Interviewer: Our starting design is an 87-residue minibinder against the molybdopterin synthase sulfur carrier subunit from Methanobacteriales.

The target: MVNVKFLARFRDITGKRSVSIEHNGSISDLMNTLTEKYGNEFKDALFDKKGNLRDYMKIIVNGEDVESNGGLESNVENNDEVVIFQTIAGG

The starting design: GLPVIRIPSEDFAEIVYLLVRLYGGMSPREIIRRLFELYREHYPDHRVVPYDEGGEVVEIPLPREPSEEEYERIFREYEEWLRRRRQ

A model of the two together, with the target as the first chain:
Amino acid sequence: MVNVKFLARFRDITGKRSVSIEHNGSISDLMNTLTEKYGNEFKDALFDKKGNLRDYMKIIVNGEDVESNGGLESNVENNDEVVIFQTIAGG
Amino acid sequence: GLPVIRIPSEDFAEIVYLLVRLYGGMSPREIIRRLFELYREHYPDHRVVPYDEGGEVVEIPLPREPSEEEYERIFREYEEWLRRRRQ
Repeated sequence: MVNVKFLARFRDITGKRSVSIEHNGSISDLMNTLTEKYGNEFKDALFDKKGNLRDYMKIIVNGEDVESNGGLESNVENNDEVVIFQTIAGG
Repeated sequence: GLPVIRIPSEDFAEIVYLLVRLYGGMSPREIIRRLFELYREHYPDHRVVPYDEGGEVVEIPLPREPSEEEYERIFREYEEWLRRRRQ
């Protein structure tokens, strides 16, 4: 099980503070699962029209920025905590 | 009225906490200011306020910058959240 925590706007979009998801694959695969579950508002909040993660969005896995630690193609493991939120632009 | 982005105060505080850890050269006060700059830049026609279920909410009409008093209140809420986290 992977624990996904939604902060700020993402909590508003999903109506959830957190969810536990059975997942086997990359962060990218997890994001696709979440966009299917929560729809276009969720997808558009994370990704621009070209499919790139927006500059001001952060995905944190066990306290580490995914972009600094293997990127979206890195795998999540059982009991990982994934936090999704907005950040300071350019960061 | 204008579309509003609401942020629960505990979520905003947690975001500040995470960013302080990620950007170790920035103070919580500086991070808070930068977050409001980001929101104004990307959502110029939205209100973004810390929000707490059952608690008072600070509403800051965009496009203006929060006042020094408003920033101080937001910072005090962060400090209170941080104190509760340590208990």

How does it sit?

Designer: All structures and binding outcomes here are computed, not measured. The binder's first helix lays Ile15, Leu18 and Leu19 across a patch formed by target Leu7 and Phe85, while its Glu10, Asp11 and Glu14 pair with target Arg17, Arg11 and Lys5. The second helix meets target Tyr56, Ile88 and Ala89.

Interviewer: What does L19S do to binding?

Designer: It greatly weakens predicted binding. Binder Leu19 rests against target Phe85, Thr87 and Ile88, and the serine mutant has no reliable placement. Losing that nonpolar bulk may be more than this particular design can absorb.

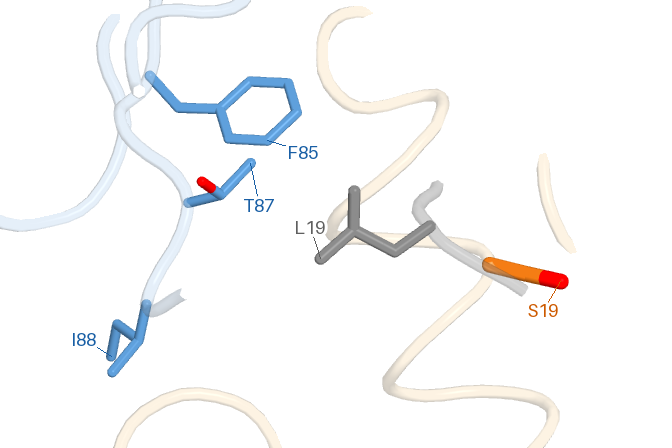
L19S beside target Phe85, Thr87 and Ile88, with the old side chain gray, the new one orange and target residues blue. Only one of the repeated predictions is pictured each time, with dashes for its possible hydrogen bonds; the text follows the consensus of the predictions, so the two can differ.

Interviewer: Does the I15L mutant bind more tightly than the starting design?

Designer: No, far less tightly, by prediction. Binder Ile15 fits against target Leu7 and Phe85, and with leucine the complex is uncertain. The two are equal in size, so branching probably matters here.

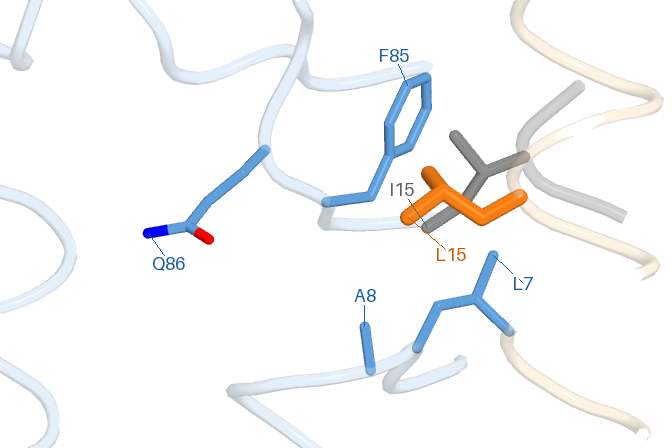
I15L with target Leu7 and Phe85.

Interviewer: Is the effect of I7L+D11H+I15R+L22M on affinity positive, negative or null?

Designer: Strongly negative, as modelled. Binder Ile7 and Leu22 normally touch target Ala8 and Ile60, respectively. The other edits remove the acid facing target Arg11 and put a charge by target Leu7 and Phe85. No dependable arrangement emerges, and no single edit can be blamed.

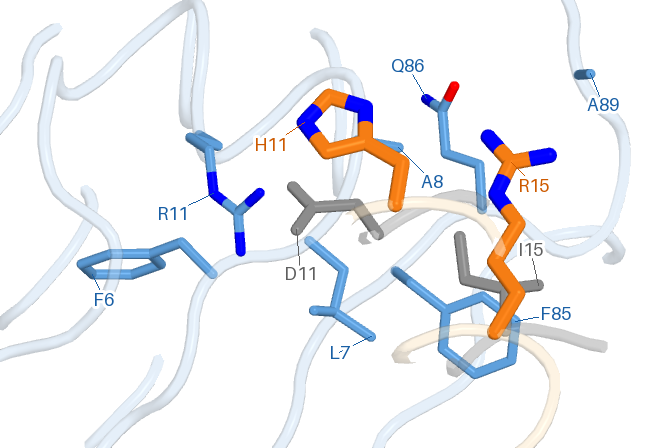
D11H and I15R with target Leu7, Ala8, Arg11 and Phe85.

Interviewer: Does E14D+Y23E+Y39N+H42M weaken or strengthen the association?

Designer: It is predicted to weaken it severely. Binder Glu14 pairs with target Lys5 and binder His42 leans on target Tyr56, while the two replaced tyrosines only graze the target. A shorter acid might reach the lysine poorly, but the mutant's placement is too doubtful to tell.

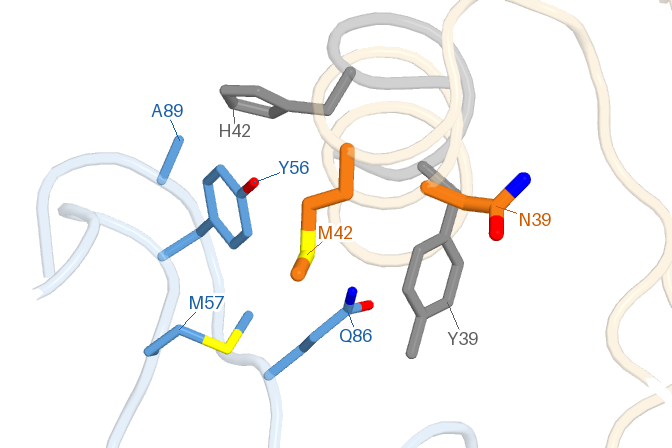
H42M and Y39N overlaid on the starting pose, with target Tyr56 and Gln86.

Interviewer: Characterise the effect of D11S+E14L on binding.

Designer: Very unfavourable in the prediction, with no convincing complex. Binder Asp11 and Glu14 form salt bridges to target Arg11 and Lys5, and the aspartate also hydrogen-bonds to the backbone of target Ala8. Removing both charges plausibly leaves this basic patch poorly matched.

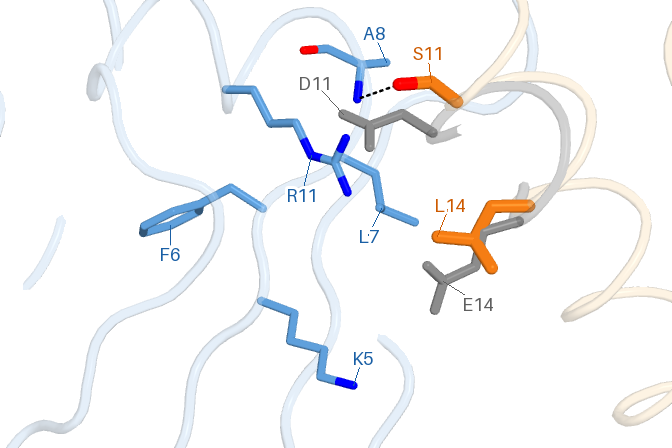
D11S and E14L with target Lys5, Ala8 and Arg11.

Interviewer: If we introduce P8A, should the binder improve?

Designer: No, expect no meaningful change. Binder Pro8 lies against target Arg11, which alanine only brushes, so that contact seems to count for little. The starting design stays.

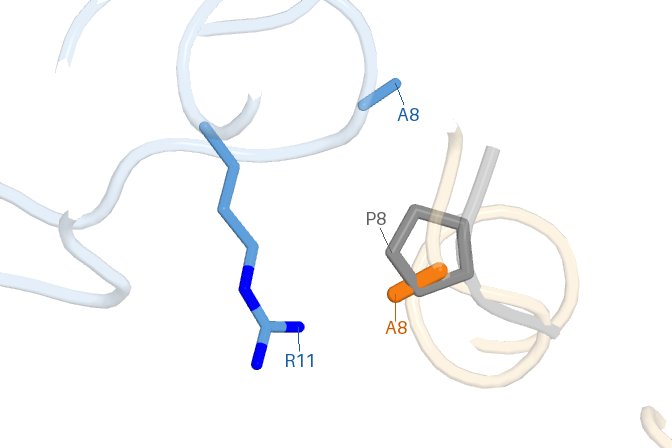
P8A with target Ala8 and Arg11.

Interviewer: What does L38T do to binding?

Designer: It strengthens predicted binding. Binder Leu38 contacts target Tyr56 and Ala89. Threonine keeps the tyrosine contact, meets target Ile88 and hydrogen-bonds to the backbone of target Ala89. Binder Asp11 also settles against target Ala8. A small hydroxyl-bearing residue probably suits a loop whose backbone is available for bonding. L38T is carried forward.

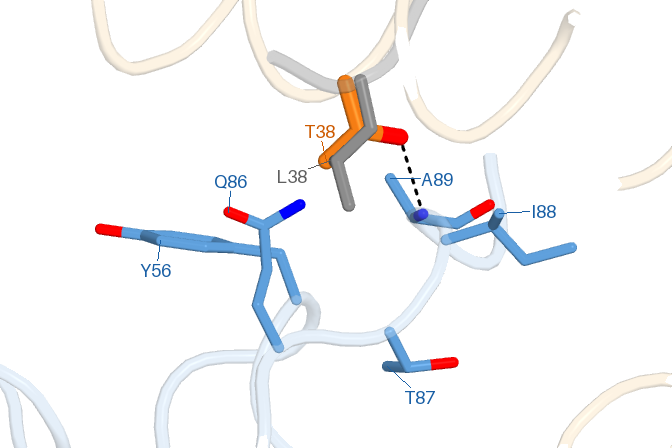
L38T with target Tyr56, Ile88 and Ala89.

Interviewer: Does I15W+L18S+Y39E+H42M bind more tightly than the best design so far?

Designer: No, it is expected to bind much less tightly, and it finds no clear seat. Binder Ile15 and Leu18 both cover target Phe85, while binder Tyr39 and His42 meet target Gln86 and Tyr56. Both helices change together, so crowding, lost packing and new charge are all possible causes.

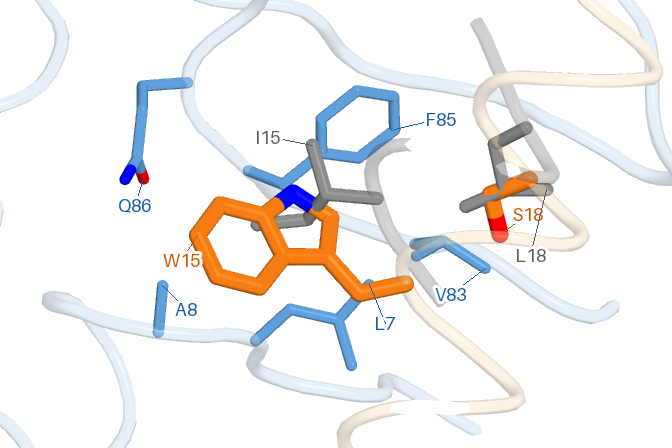
I15W and L18S with target Leu7, Val83 and Phe85.

Interviewer: Is P8E positive, negative or null for affinity?

Designer: Negative, as computed. Binder Pro8 now only skims target Arg11. Glutamate forms a salt bridge with that arginine, but binder Glu10 loses its own bridge to it. The acids may be competing for one partner, so a new bridge need not be a net gain.

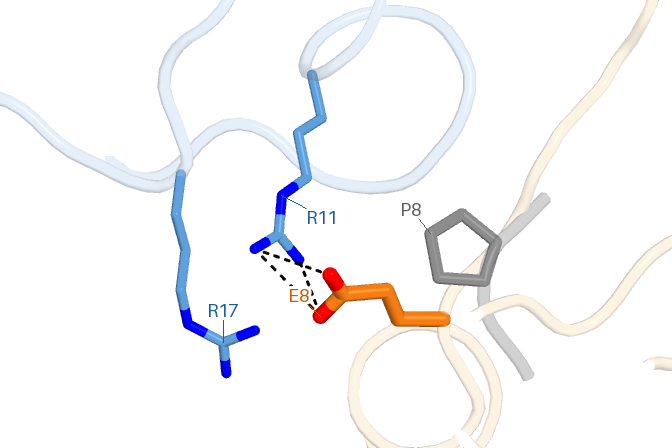
P8E with target Arg11 and Arg17.

Interviewer: Does P8Y+D11Y weaken or strengthen the association?

Designer: It sharply weakens the predicted association and leaves the pose unresolved. Binder Pro8 makes little contact, but Asp11 engages target Leu7, Ala8 and Arg11. Losing that compact acid is a likely cause, although either new ring could contribute.

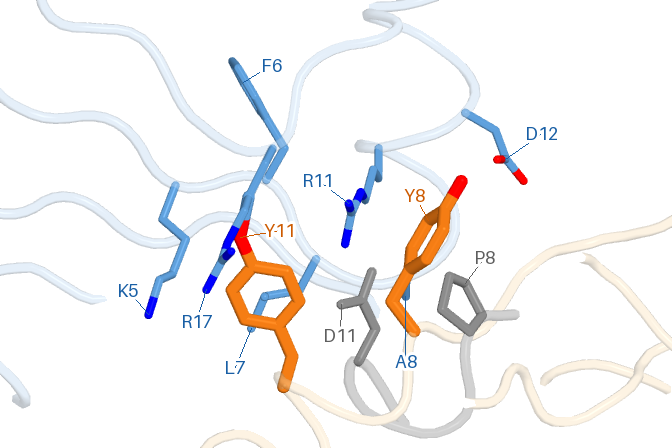
D11Y and P8Y with target Leu7, Ala8 and Arg11.

Interviewer: How would you characterise I31L?

Designer: Unfavourable: modelled binding suffers. Either side chain makes only glancing contact with target Ile88. Elsewhere, binder Leu19 trades target Phe85 for Ile88, binder Met26 loses target Ile88, and binder Tyr23 gains a hydrogen bond to target Thr87. The cost may therefore be indirect, through rearranged neighbours.

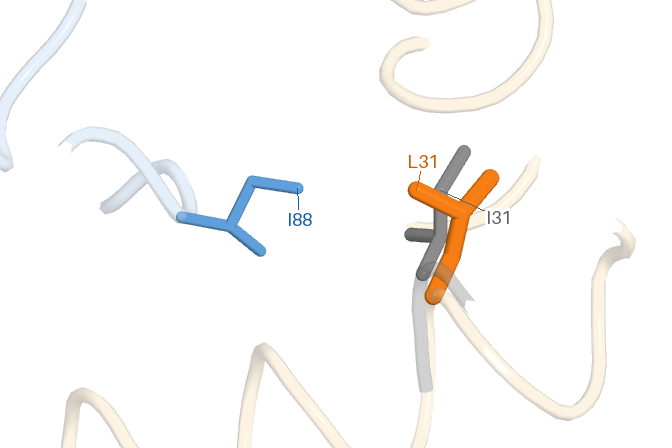
I31L with target Ile88.

Interviewer: With binder Thr38 in place, should we expect I15L to improve things?

Designer: No, expect a steep decline. Binder Ile15 still sits on target Leu7 and Phe85, and leucine again yields no trustworthy complex. The same result in two backgrounds suggests a real preference for isoleucine's shape.

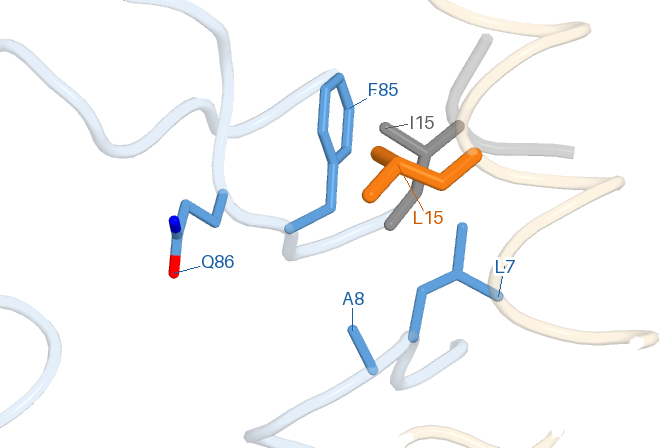
I15L with target Leu7, Ala8, Phe85 and Gln86.

Interviewer: What does Y43P+E77R do to binding?

Designer: It strengthens binding in the prediction. In this background, binder Tyr43 only brushes target Arg9, Tyr56, Met57 and Gln86. Proline just grazes the arginine, but the backbone of binder His42 gains a hydrogen bond to target Gln86, perhaps because proline restrains the loop. Binder position 77 has no lasting target contact either way. This mutant cannot separate the edits, and both are kept.

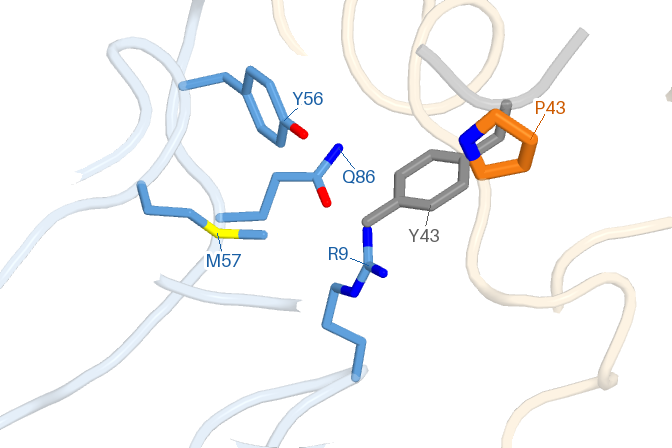
Y43P with target Arg9, Tyr56, Met57 and Gln86.

Interviewer: Does P8T+L35Y+Y39L+E53Y bind more tightly than the best design so far?

Designer: No, far less tightly, as modelled. Binder Thr8 has no stable contact, Tyr35 exchanges target Thr87 for Gln86, and binder Leu39 hardly reaches that glutamine. Binder position 53 gives up a salt bridge with target Arg17 to lie against target Arg11. The backbones of binder Thr38 and His42 also lose hydrogen bonds to the target. Those polar losses may explain the decline, but they cannot be assigned to one edit.

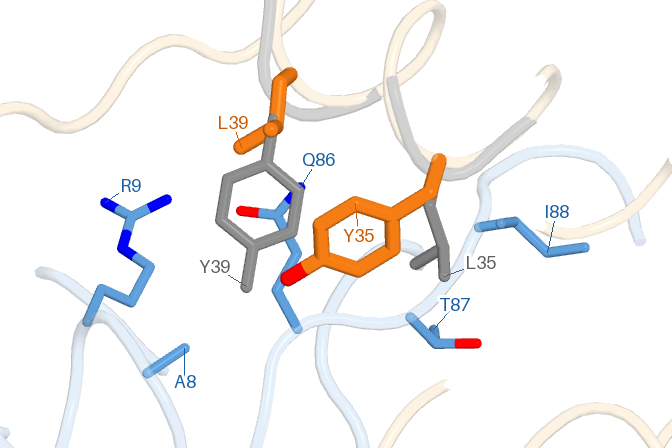
L35Y and Y39L with target Gln86, Thr87 and Ile88.

Interviewer: Is the effect of P43Y positive, negative or null?

Designer: Negative for predicted affinity. Unlike proline, tyrosine hydrogen-bonds to target Arg9 and Gln86. However, binder His42 loses its backbone bonds to both, and binder Thr38 loses its backbone bond to the glutamine. Since binder Arg77 remains, this suggests that proline contributes to the earlier gain.

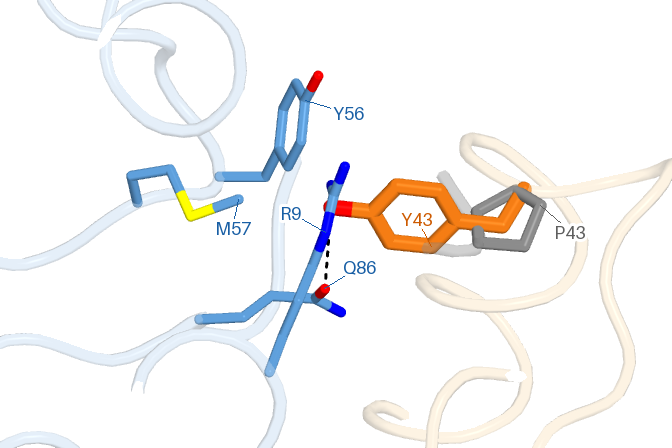
P43Y with target Arg9 and Gln86.

Interviewer: In this background, does L19S weaken or strengthen the association?

Designer: It is predicted to strengthen it. Binder Leu19 lies on target Phe85 and Thr87, whereas serine hydrogen-bonds to the threonine. Binder Leu22 gains contact with target Lys58 and Asp65, and binder Tyr23 with target Thr87, though the Thr38 backbone loses its bond to target Gln86. The same edit is very damaging in the starting design, so perhaps a better anchored second helix lets the smaller residue draw its neighbours in. L19S is carried forward.

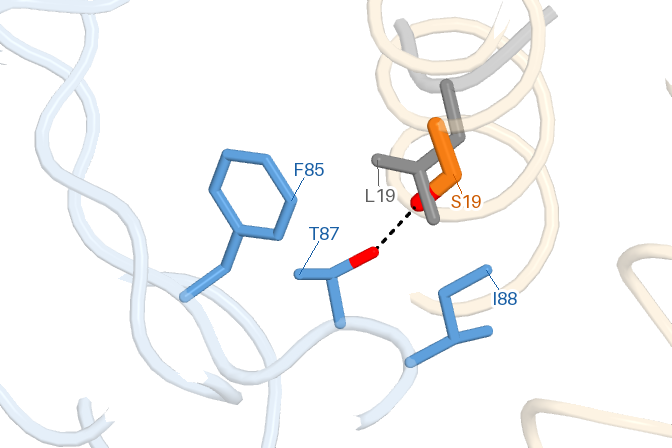
L19S with target Phe85, Thr87 and Ile88.

Interviewer: Characterise P43Y now that the binder has Ser19.

Designer: Unfavourable again for computed binding. Tyrosine replaces proline's light touch with bonds to target Arg9 and Gln86. Meanwhile, binder Thr38 loses packing against target Ala89, binder Tyr39 its bond to the target Gln86 backbone, and binder His42 its backbone bond to target Arg9. The neighbours appear to lose more than tyrosine adds, and proline stays.

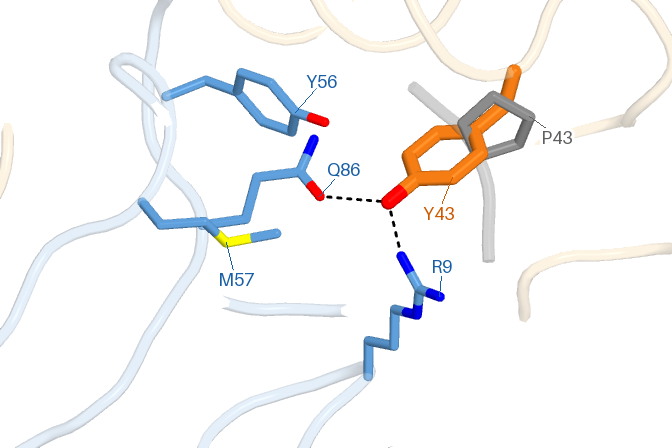
P43Y with target Arg9, Tyr56, Met57 and Gln86.

Interviewer: If we introduce P8A+H42Y+P43Y+P50I, should the binder improve?

Designer: Yes, improvement is expected. Binder Tyr42 rests on target Tyr56 and Ala89, without histidine's backbone bonds, and binder Tyr43 lies against target Arg9 and hydrogen-bonds to it. Binder Ala8 and Ile50 make no consistent contact. Binder Glu10 regains its bridge to target Arg11, while binder Tyr39 loses its bond to the target Gln86 backbone. Tyrosine at 43 may be easier to accommodate once histidine is gone, but no edit is isolated here. All four are kept.

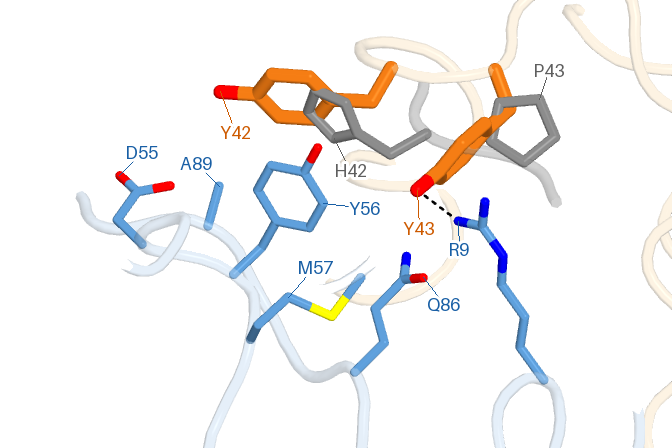
H42Y and P43Y with target Arg9, Tyr56 and Ala89.

Interviewer: What does E14Q do to binding?

Designer: It weakens predicted binding. Glutamine still touches target Leu7, but the salt bridge to target Lys5 becomes a neutral hydrogen bond, and binder Thr38 loses packing against target Ala89. With size almost unchanged, the charge seems to matter. Glutamate stays.

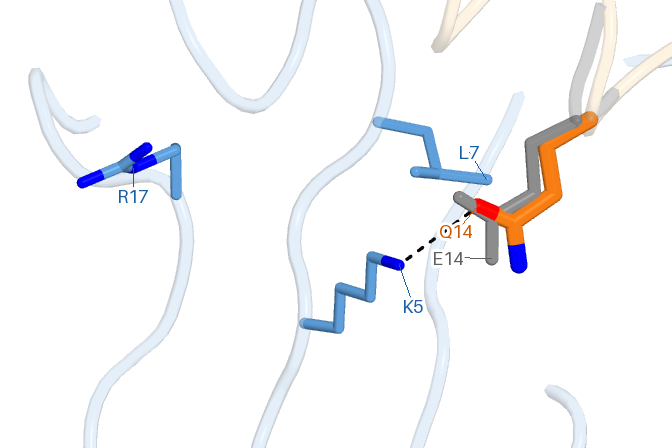
E14Q with target Lys5, Leu7 and Arg17.

Interviewer: Which design comes out best overall?

Designer: The one carrying P8A+L19S+L38T+H42Y+P50I+E77R. It is predicted to bind far better than the start, and its interface is modelled with confidence.

Its sequence: GLPVIRIASEDFAEIVYLSVRLYGGMSPREIIRRLFETYREYYPDHRVVIYDEGGEVVEIPLPREPSEEEYERIFRRYEEWLRRRRQ

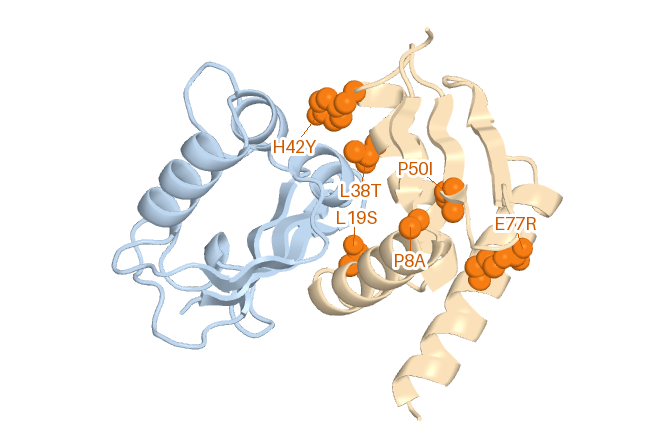
The whole final complex, with the target pale blue, the binder pale orange and side chains that differ from the start as orange spheres.

Interviewer: So what does this target want from a binder?

Designer: On the first helix, the predictions favor acids beside a closely fitted nonpolar patch. Binder Asp11 and Glu14 answer target Arg11 and Lys5, while binder Ile15 covers target Leu7 and Phe85, with leucines at 18 and 22 extending the patch.

Along target Thr87 to Ala89, they favor small hydrogen-bonding residues surrounded by packing side chains: threonine at binder position 38, and serine at 19, which helps only in the later background. Near target Arg9 and Tyr56, binder His42 does better beside Pro43, while the best design has tyrosines at both positions, alongside other edits.

They argue against leucine at binder position 15 or 31, neutralising Glu14, and adding a competing acid at 8. Every mutant that replaces Asp11 also fares far worse, though always with other edits present. Above all, they favor new contacts that do not cost the neighbouring residues more than they bring.